Designing a nanobody against a phage tail assembly chaperone

How does a binder cover oily side chains when charged ones lie right beside them? Burying a hydrophobic surface is generally favorable, but stripping water from a charge is costly unless a partner takes its place. A largely helical site on our target, the phage tail assembly chaperone protein known as E, 41 or 14, poses this problem to a nanobody of 116 residues.

The target sequence is: MLSRESILAADDLPREEVSIPEWNGTVFVQTMTGTERDRLEAAYNKEPGKDFRARMAVATVCDETGKRLFSEKDILPLGTKSAAALDRILEVAMRLSAFTKKDVDALEGNSNASPSEDSASSSH

The starting nanobody is: QLQLVESGGGLVQAGGSMRLSCAASGTFFAFLMGWHRQAPGKQRELVAKILVSRTDYDDSVKGRFTISRDNTKNTVYLQMNSLKVEDTAVYYCAAIDFFDTEEVYWGQGTQVTVSS

Structure prediction before any mutation:
């Protein structure tokens, strides 16, 4: 039986070390908290796609203990950095965030492998 | 509602090349984009897919087809070289939205016909 205390103490945010050759080092990328995801979604809905690479880095890049390296003030400075470096972070962040049963079943090598006939964007 | 619009299909001679494009209407950041195809009498099959920059290809097209994307425009491309008659199919763009990973969005399809 889960309790308030066991839930709040749970280490439920997996993270992965990512090599960033453009920066000559590594960072960790961790899944988002509920608050971080809500903030990211709100910014996306307001201005879709704007600063998305930087905003994802702010929401997910951390040290080995899970402590975030960046905050909202860093969005603009991060936007001046290598797109390739930010894309390495983005790829891991998106992979870690997209674990649903459908995504897991389709991700042979961490990509969607099978089409579904129940798409909402049918041309029919 | 998100829509995907393919372009670039048509008729081409075997050995030729063709480039398909697919753009998402509106704005969103697609988690995964890709191309599938359905030949007459066959099941729809994956051709190529791309996460941010990581690509994966069906064995039948490796070395001949290249998938790429422009994440600032939510647009995916399929460069098809050394085309064969067996590549003849309706090609469909597919995408998964980052904020709705339970739904795969499909385009209307574009016919690619490779003549000998």
């Amino acid at each position: 039986m889960l309790s308030r205390e066991s839930i709040l103490a749970a280490d439920d945010l997996p993270r992965e070390e990512v090599s960033i050759p453009e920066w000559n080092g590594t960072v960790f990328v961790q899944t988002m908290t509920g608050t971080e995801r809500d903030r990211l979604e709100a910014a996306y809905n307001k201005e879709p796609g704007k600063d998305f690479r930087a905003r994802m880095a702010v929401a997910t890049v951390c040290d080995e203990t899970g402590k975030r390296l960046f905050s909202e003030k860093d969005i603009l400075p991060l936007g001046t950095k290598s797109a390739a470096a930010l894309d390495r972070i983005l790829e891991v962040a998106m992979r870690l965030s997209a674990f649903t049963k459908k995504d897991v079943d389709a991700l042979e090598g961490n990509s969607n492998a099978s089409p579904s006939e129940d798409s909402a964007s049918s041309s029919h | 509602q998100l829509q995907l619009v393919e372009s670039g299909g048509g008729l081409v001679q075997a050995g030729g090349s063709m480039r398909l494009s697919c753009a998402a209407s509106g704005t969103f950041f697609a988690f995964l984009m890709g191309w599938h195809r359905q030949a007459p009498g066959k099941q729809r099959e994956l051709v190529a897919k791309i996460l941010v920059s990581r690509t994966d290809y069906d064995d039948s097209v490796k070395g001949r087809f290249t998938i790429s994307r422009d994440n600032t425009k939510n647009t995916v491309y399929l460069q098809m070289n050394s085309l064969k008659v067996e590549d003849t199919a309706v090609y469909y763009c597919a995408a998964i939205d980052f904020f709705d990973t339970e739904e795969v969005y499909w385009g209307q399809g574009t016919q690619v016909t490779v003549s000998s």

Numbering runs sequentially along each chain and follows no antibody scheme. Every verdict on binding here is computed from a predicted structure, and neither has been measured.

At the start, all three binding loops reach the target. The binder's Phe29 in CDR1 lies against target Tyr44, Phe52, Leu90 and Met94, and its Val52 in CDR2 meets target Asp87, Leu90 and Glu91. CDR3 contributes Phe98 and Phe99. The target has a Phe99 too, so keep the chains apart. We compare each design with the reference, meaning the best design so far, beginning with the starting nanobody.

1. Would Thr101Pro, in CDR3, change how the nanobody binds? Yes, it is predicted to bind much more strongly. Threonine only grazes target Asp103, whereas proline rests against target Ala98 and Phe99. The pose shifts, bringing binder Ala30 onto target Tyr44 and Phe52 and binder Leu32 onto target Phe99, while some other CDR1 contacts go. Proline's rigid, nonpolar ring may both shape the loop and suit this hydrophobic patch. This design becomes the reference.

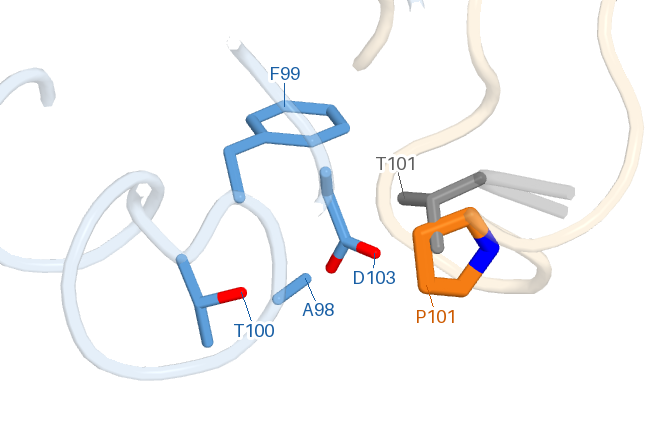
Thr101Pro is shown with target Ala98, Phe99, Thr100 and Asp103, the old side chain in gray, the new in orange and target residues in blue. Each close-up shows one of several predicted models, with close polar atoms joined by dashes; the text follows the consensus of the predictions, so the two can differ.

2. Is Phe98Ala, in the same loop, harmful or helpful to the complex? Harmful, by prediction. The phenyl ring touches target Met32, Met56, Met94, Ser97, Ala98 and Phe99. Alanine keeps only the last of these, and a new backbone hydrogen bond to target Arg37 apparently cannot replace a ring nestled among flexible methionines. The binder keeps Phe98.

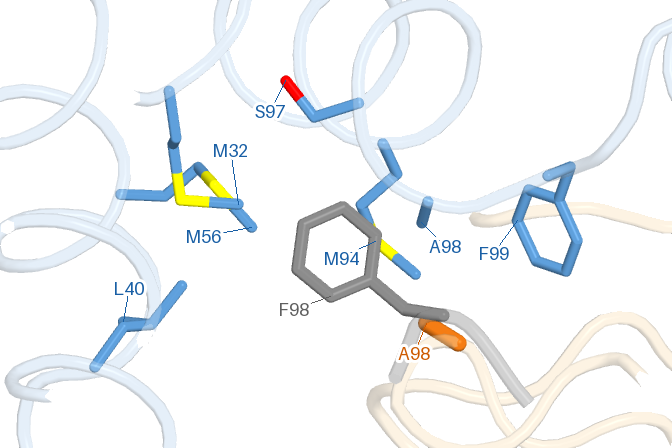
Phe98Ala is shown with target residues including Met32, Met56, Met94 and Phe99.

3. If Phe31Tyr, in CDR1, were the only difference from the reference, would binding remain the same? Yes, modelled binding is about the same. Phenylalanine just brushes target Met94 and Phe99, and tyrosine adds only a glancing touch on target Tyr44. The extra hydroxyl seems to have little to do, and Phe31 stays.

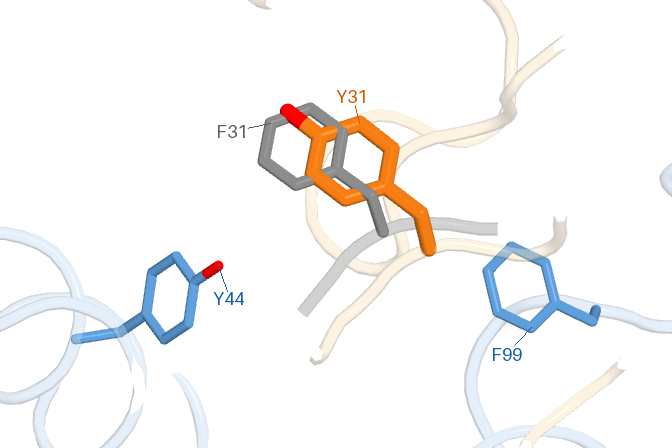
Phe31Tyr is shown with target Tyr44 and Phe99.

4. True or false: would Ser53Arg, in CDR2, boost affinity? True, predicted affinity goes up. In the reference, serine has no steady partner. Arginine reaches target Ala84 and Asp87 and forms a salt bridge with the latter, so its length and positive charge plausibly suit this acidic spot. We carry Arg53 forward.

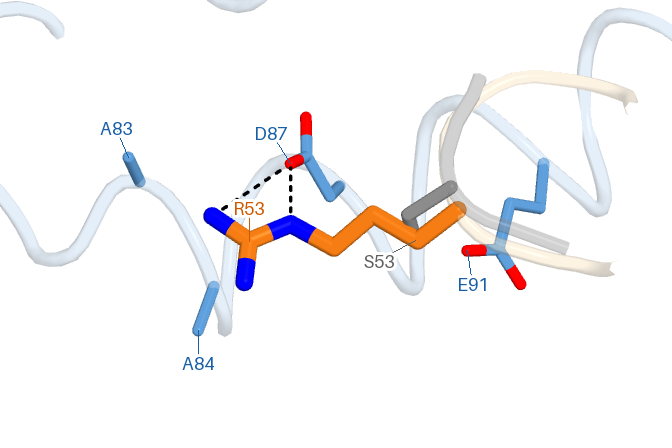
Ser53Arg is shown with target Ala83, Ala84, Asp87 and Glu91.

5. Does Phe31Trp leave binding increased, decreased or unchanged? Greatly decreased, in the prediction. Tryptophan presses on target Met94 and Phe99, which phenylalanine only skims, but the pose shifts. Binder Ala30 leaves target Tyr44 and Phe52, and binder Arg53 nears the like charge of target Arg88. Since tyrosine is tolerated, the larger double ring probably wins its own contacts by displacing its neighbors. The reference stands.

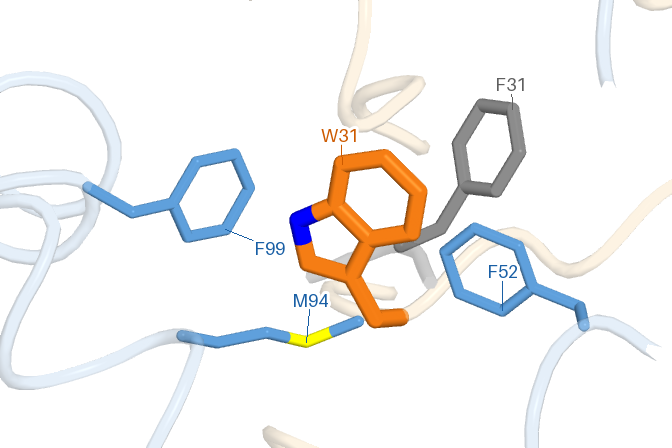
Phe31Trp is shown with target Phe52, Met94 and Phe99, the old binder laid onto the new pose.

6. Is binding lost or gained with Leu51Trp, in CDR2? Computed binding declines. Leucine sits against target Met94 and Phe99. Tryptophan gives up the methionine and hydrogen bonds to the backbone of target Glu91. The binder moves, and although its Arg53 gains a salt bridge to that glutamate, its Leu32 and framework His36 lose target Leu107. The new polar bonds seem not to repay the lost packing, so Leu51 stays.

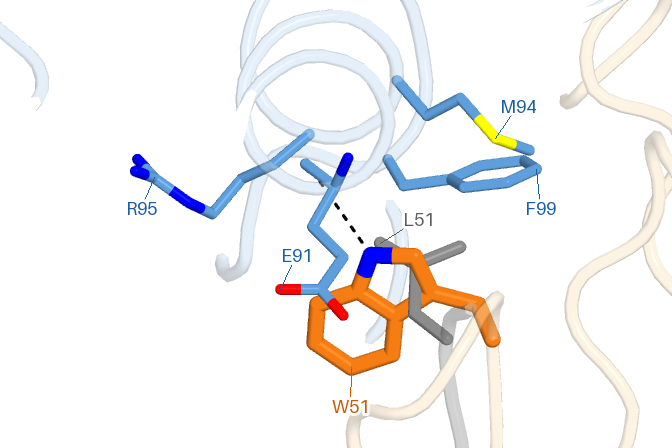
Leu51Trp is shown with target Glu91, Met94, Arg95 and Phe99.

7. Would Glu103Lys, a charge reversal in CDR3, make the nanobody bind any differently? Yes, stronger binding is expected. Neither side chain has a steady target contact, so direct contacts do not explain the gain. Elsewhere, binder Leu51 now meets target Glu91 and Arg95, and binder Val52 gains a backbone hydrogen bond to that glutamate. The design with Lys103 becomes the reference.

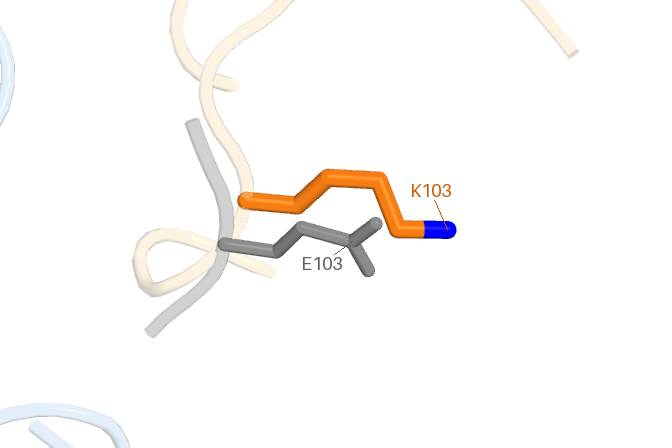
Glu103Lys is shown with no target residue close enough to draw.

8. Does Arg54Ser, in CDR2, help or harm the complex? Neither, as it is predicted to be roughly neutral. Both residues touch target Glu91 and make a backbone hydrogen bond to it, which presumably needs no long side chain. Binder Leu51 loses target Arg95 at little apparent cost. The reference is unchanged.

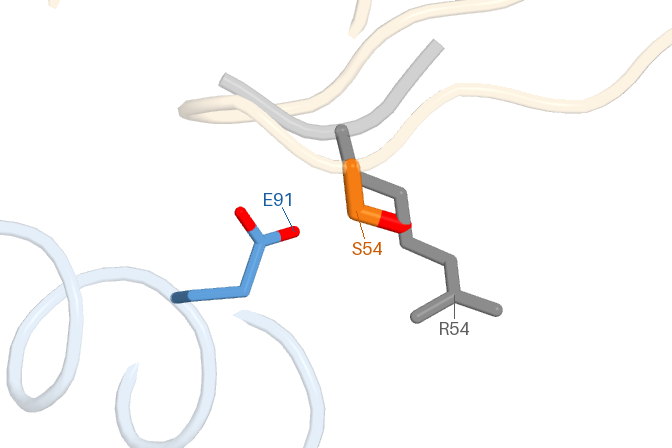
Arg54Ser is shown with target Glu91.

9. With Ala30Gly as the only change, would binding hold steady? Yes, computed binding hardly moves. Without its methyl group, this CDR1 residue goes from packing against target Tyr44 and Phe52 to faint contacts only. Binder Phe29 loses target Leu90 but gains target Gly49 and a backbone hydrogen bond to target Tyr44, which may compensate. We keep Ala30.

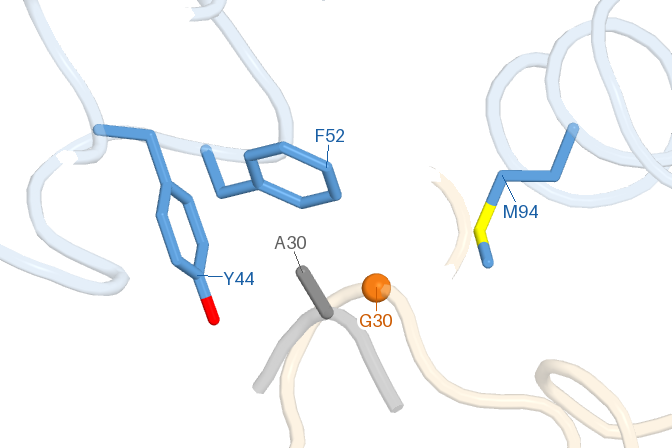
Ala30Gly is shown with target Tyr44, Phe52 and Met94.

10. Is it true or false that Asp100Asn, in CDR3, would raise affinity? False, predicted affinity stays level. The mutation removes a negative charge while preserving shape, and neither residue holds a lasting contact with the target. This particular charge appears to matter little, and Asp100 remains.

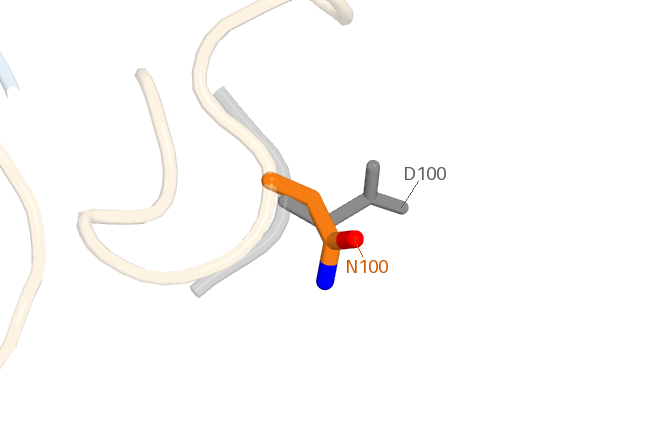
Asp100Asn is shown with no target residue near enough to draw.

11. How would you classify binding after Val52Tyr, in CDR2: increased, decreased or unchanged? Sharply decreased, as modelled. Both residues lie against target Asp87, Leu90 and Glu91. Tyrosine adds hydrogen bonds to target Arg53 and Asp87, yet the backbone bond to target Glu91 goes, and binder Leu51 loses target Glu91 and Arg95. The bulky ring probably keeps the loop from seating closely on the helix. Val52 stays.

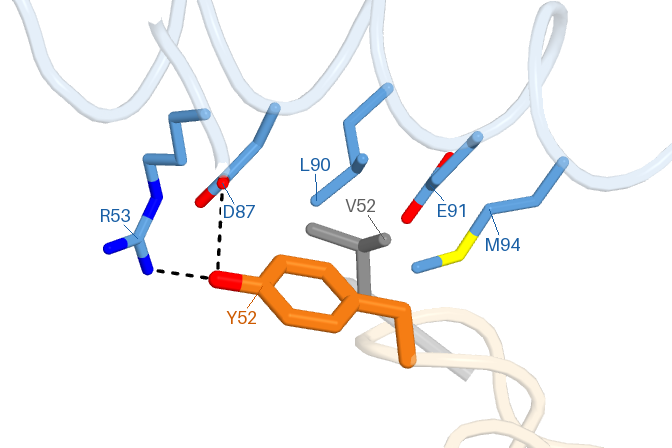
Val52Tyr is shown with target Arg53, Asp87, Leu90, Glu91 and Met94.

12. Is binding lost, preserved or gained with Leu51Phe? Predicted binding falls steeply. The ring retains leucine's contacts with target Met94 and Phe99 but drops target Glu91 and Arg95. Binder Val52 loses its backbone hydrogen bond, and binder Arg53 loses its salt bridge and approaches target Arg88. Together with the tryptophan result, this suggests a space that fits a branched aliphatic chain better than a flat ring. We keep Leu51.

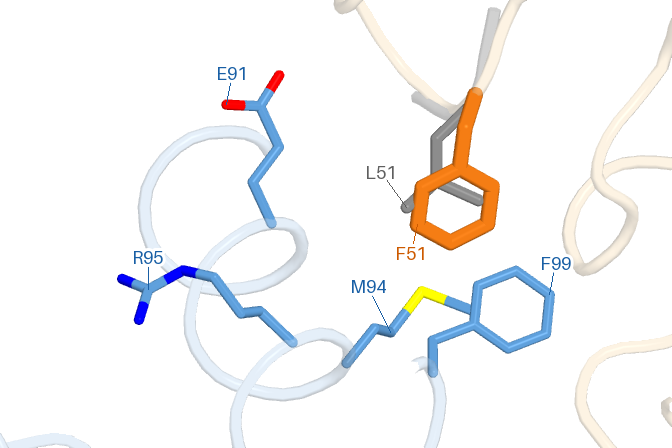
Leu51Phe is shown with target Glu91, Met94, Arg95 and Phe99.

13. Would Leu32Val, in CDR1, bind any differently from the reference? Yes, far more weakly, by prediction. Leucine spans target Phe99 and Leu107, while the shorter valine reaches only the first. Binder Val52 also loses its backbone hydrogen bond, and binder Arg53 and Arg54 come near target Arg88 and Arg95, positive against positive. Leucine's reach may help align the wider interface, and it is retained.

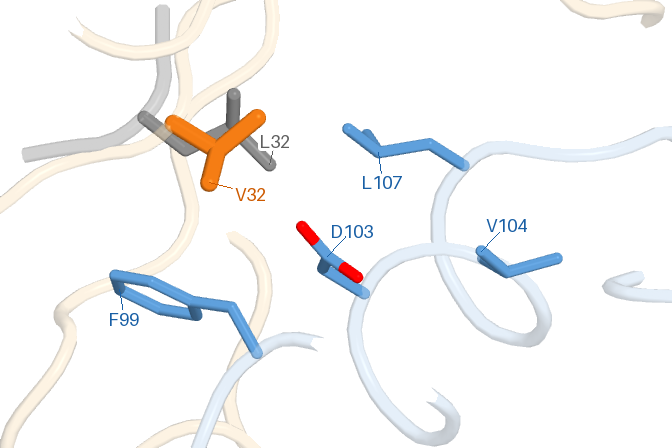
Leu32Val is shown with target Phe99, Asp103, Val104 and Leu107.

14. Are Phe29Ile and Arg54Ser together harmful or helpful? Helpful to predicted binding. Isoleucine keeps phenylalanine's contacts with target Phe52, Arg53 and Leu90. Serine keeps the backbone bond to target Glu91 and adds a further hydrogen bond to it, although binder Arg53 loses its salt bridge and nears target Arg88. Arg54Ser alone is neutral in design 8, so the gain seems to need Ile29, perhaps for a better fit, with or without help from serine. Both mutations enter the reference.

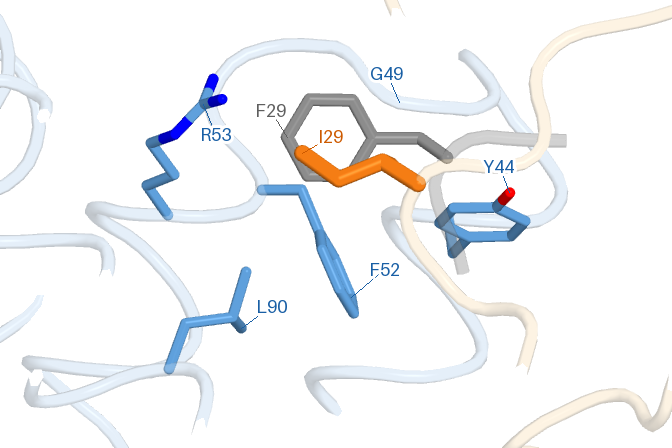
Phe29Ile is shown with target Tyr44, Gly49, Phe52, Arg53 and Leu90.

15. If Leu51Phe and the CDR3 mutation Ile96Leu were the only differences, would binding remain the same? No, it is expected to decrease. Leu96 keeps isoleucine's contacts with target Phe99 and Leu107 and adds target Asp103. Phe51 misses target Arg95, and binder Val52 and Arg53 lose their backbone bonds to target Glu91. Design 12 makes phenylalanine the likelier cause, but the effect of Leu96 is not isolated. Neither is kept.

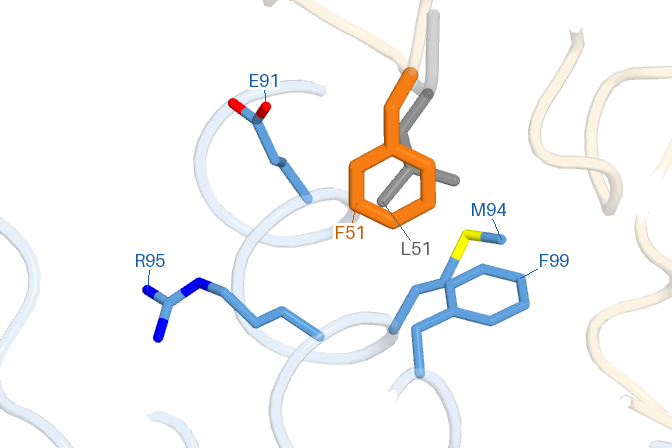
Leu51Phe is shown with target Glu91, Met94, Arg95 and Phe99.

16. True or false: would Ile96Thr with Phe99Leu, both in CDR3, boost affinity? False, modelled affinity goes down. Threonine loses target Leu107. The binder's Phe99 lies against target Arg37, Leu40, Glu41, Tyr44 and Phe52, whereas leucine keeps only the Tyr44 contact and a backbone bond to Arg37. The pose also shifts. Both mutations reduce nonpolar surface, so either could be responsible, and we keep neither.

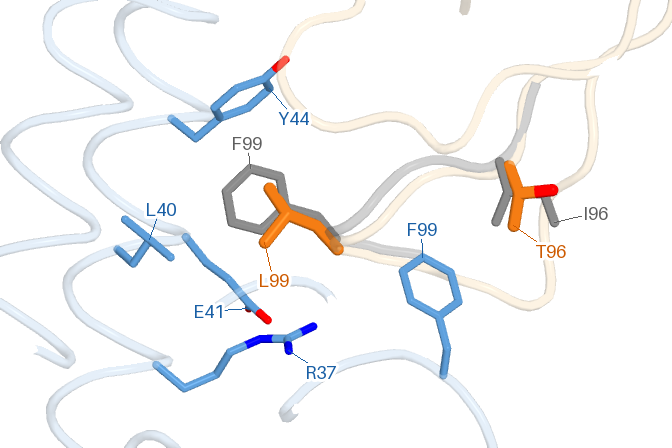
Phe99Leu and Ile96Thr are shown with target Arg37, Leu40, Glu41, Tyr44 and Phe99, the old binder laid onto the new pose.

17. Is binding increased, decreased or unchanged by Val52Asp? Decreased, by a large computed margin. Aspartate still touches target Leu90 and Glu91, but it puts a negative charge beside target Asp87 and Glu91 and lacks valine's backbone bond. Binder Leu51 and Ser54 lose contacts as well. Repulsion between the acids is a likely cause, and the reference stands.

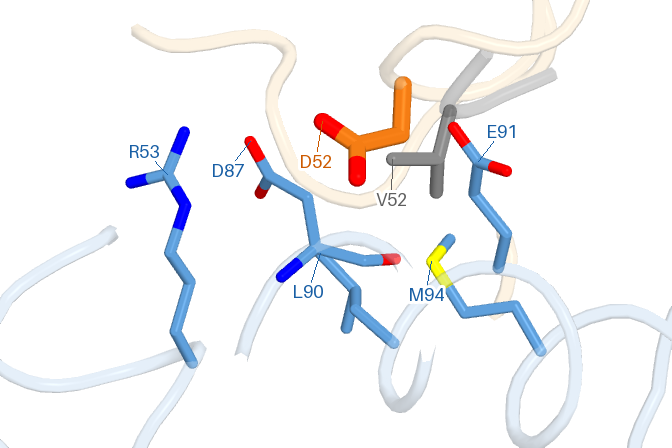
Val52Asp is shown with target Arg53, Asp87, Leu90, Glu91 and Met94.

18. Is binding gained or lost with the opposite charge, Val52Arg? Predicted binding declines, though less than with aspartate. Arginine forms a salt bridge with target Asp87, but it also approaches the positive target Arg53, and the backbone bond to target Glu91 disappears. With both charges nearby and tyrosine also disfavored, a compact, neutral side chain seems the best fit. Valine stays.

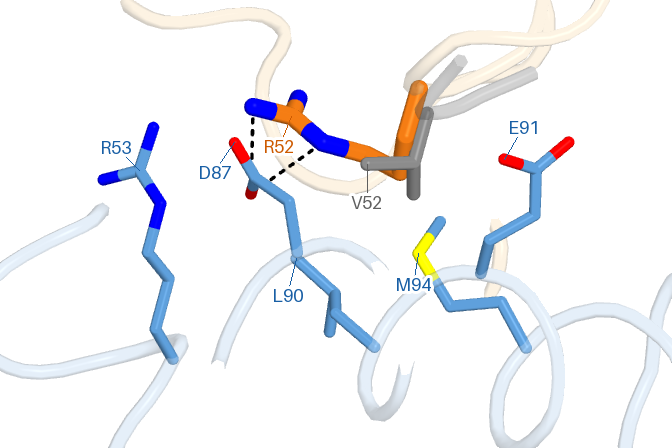
Val52Arg is shown with target Arg53, Asp87, Leu90, Glu91 and Met94.

19. Would Lys103Gln leave the nanobody binding any differently? No, the prediction is essentially the same. Neither residue makes a steady target contact. Since neutral glutamine does about as well as lysine, the gain in design 7 may come from removing glutamate's negative charge, though the contacts cannot confirm this. Lys103 is retained.

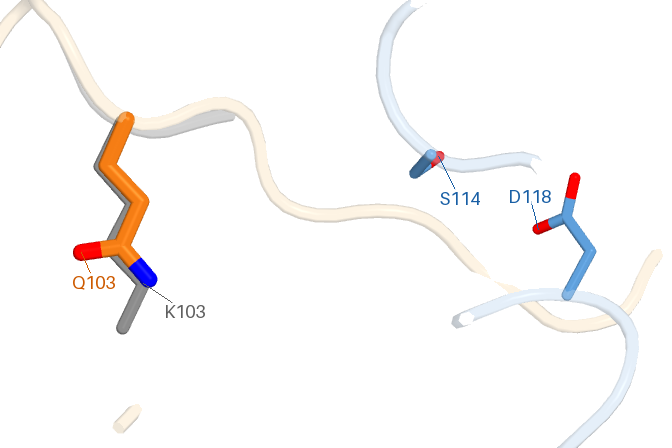
Lys103Gln is shown with target Ser114 and Asp118.

The best design overall is design 14, which carries Phe29Ile, Ser53Arg, Arg54Ser, Thr101Pro and Glu103Lys. It is predicted to bind far better than the starting nanobody, and its interface is modelled with confidence.

Its sequence is: QLQLVESGGGLVQAGGSMRLSCAASGTFIAFLMGWHRQAPGKQRELVAKILVRSTDYDDSVKGRFTISRDNTKNTVYLQMNSLKVEDTAVYYCAAIDFFDPEKVYWGQGTQVTVSS

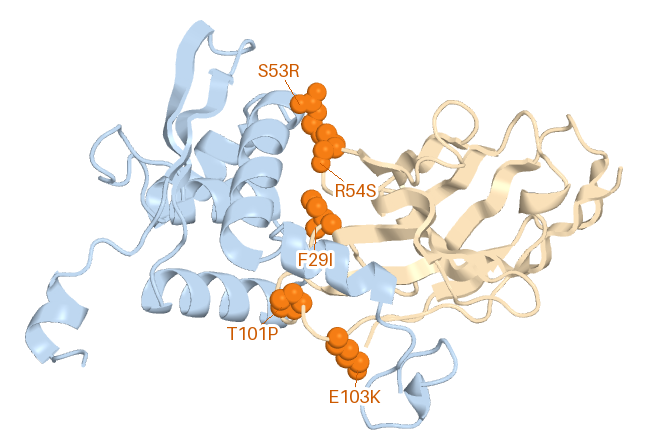
The whole final complex is shown with the target in pale blue, the binder in pale orange and the side chains that differ from the start as orange spheres.

So what does this target want from a binder? The predictions favor a hydrophobic center built from side chains of well-matched size. In CDR3, that means Phe98 among the target's methionines and Pro101 against the target's Phe99. The binder's own Phe99 and Ile96 also look worth keeping, though the evidence comes only from paired mutations. In CDR1, the predictions favor leucine's reach at position 32 and isoleucine at 29, at least alongside Ser54.

In CDR2, they favor Leu51 and a compact, uncharged Val52 lying close to the helix that carries target Glu91, with arginine at binder position 53 near target Asp87. Once the backbone hydrogen bond from binder Val52 to that glutamate appears, every design predicted to bind more weakly lacks it. At binder position 103, lysine or glutamine appears preferable to glutamate.

The predictions argue against aromatic rings at binder positions 51 and 52, either charge at 52, tryptophan at 31, and smaller side chains at 32 and 98. They give little reward for a new hydrogen bond or salt bridge that comes at the expense of the fit around it.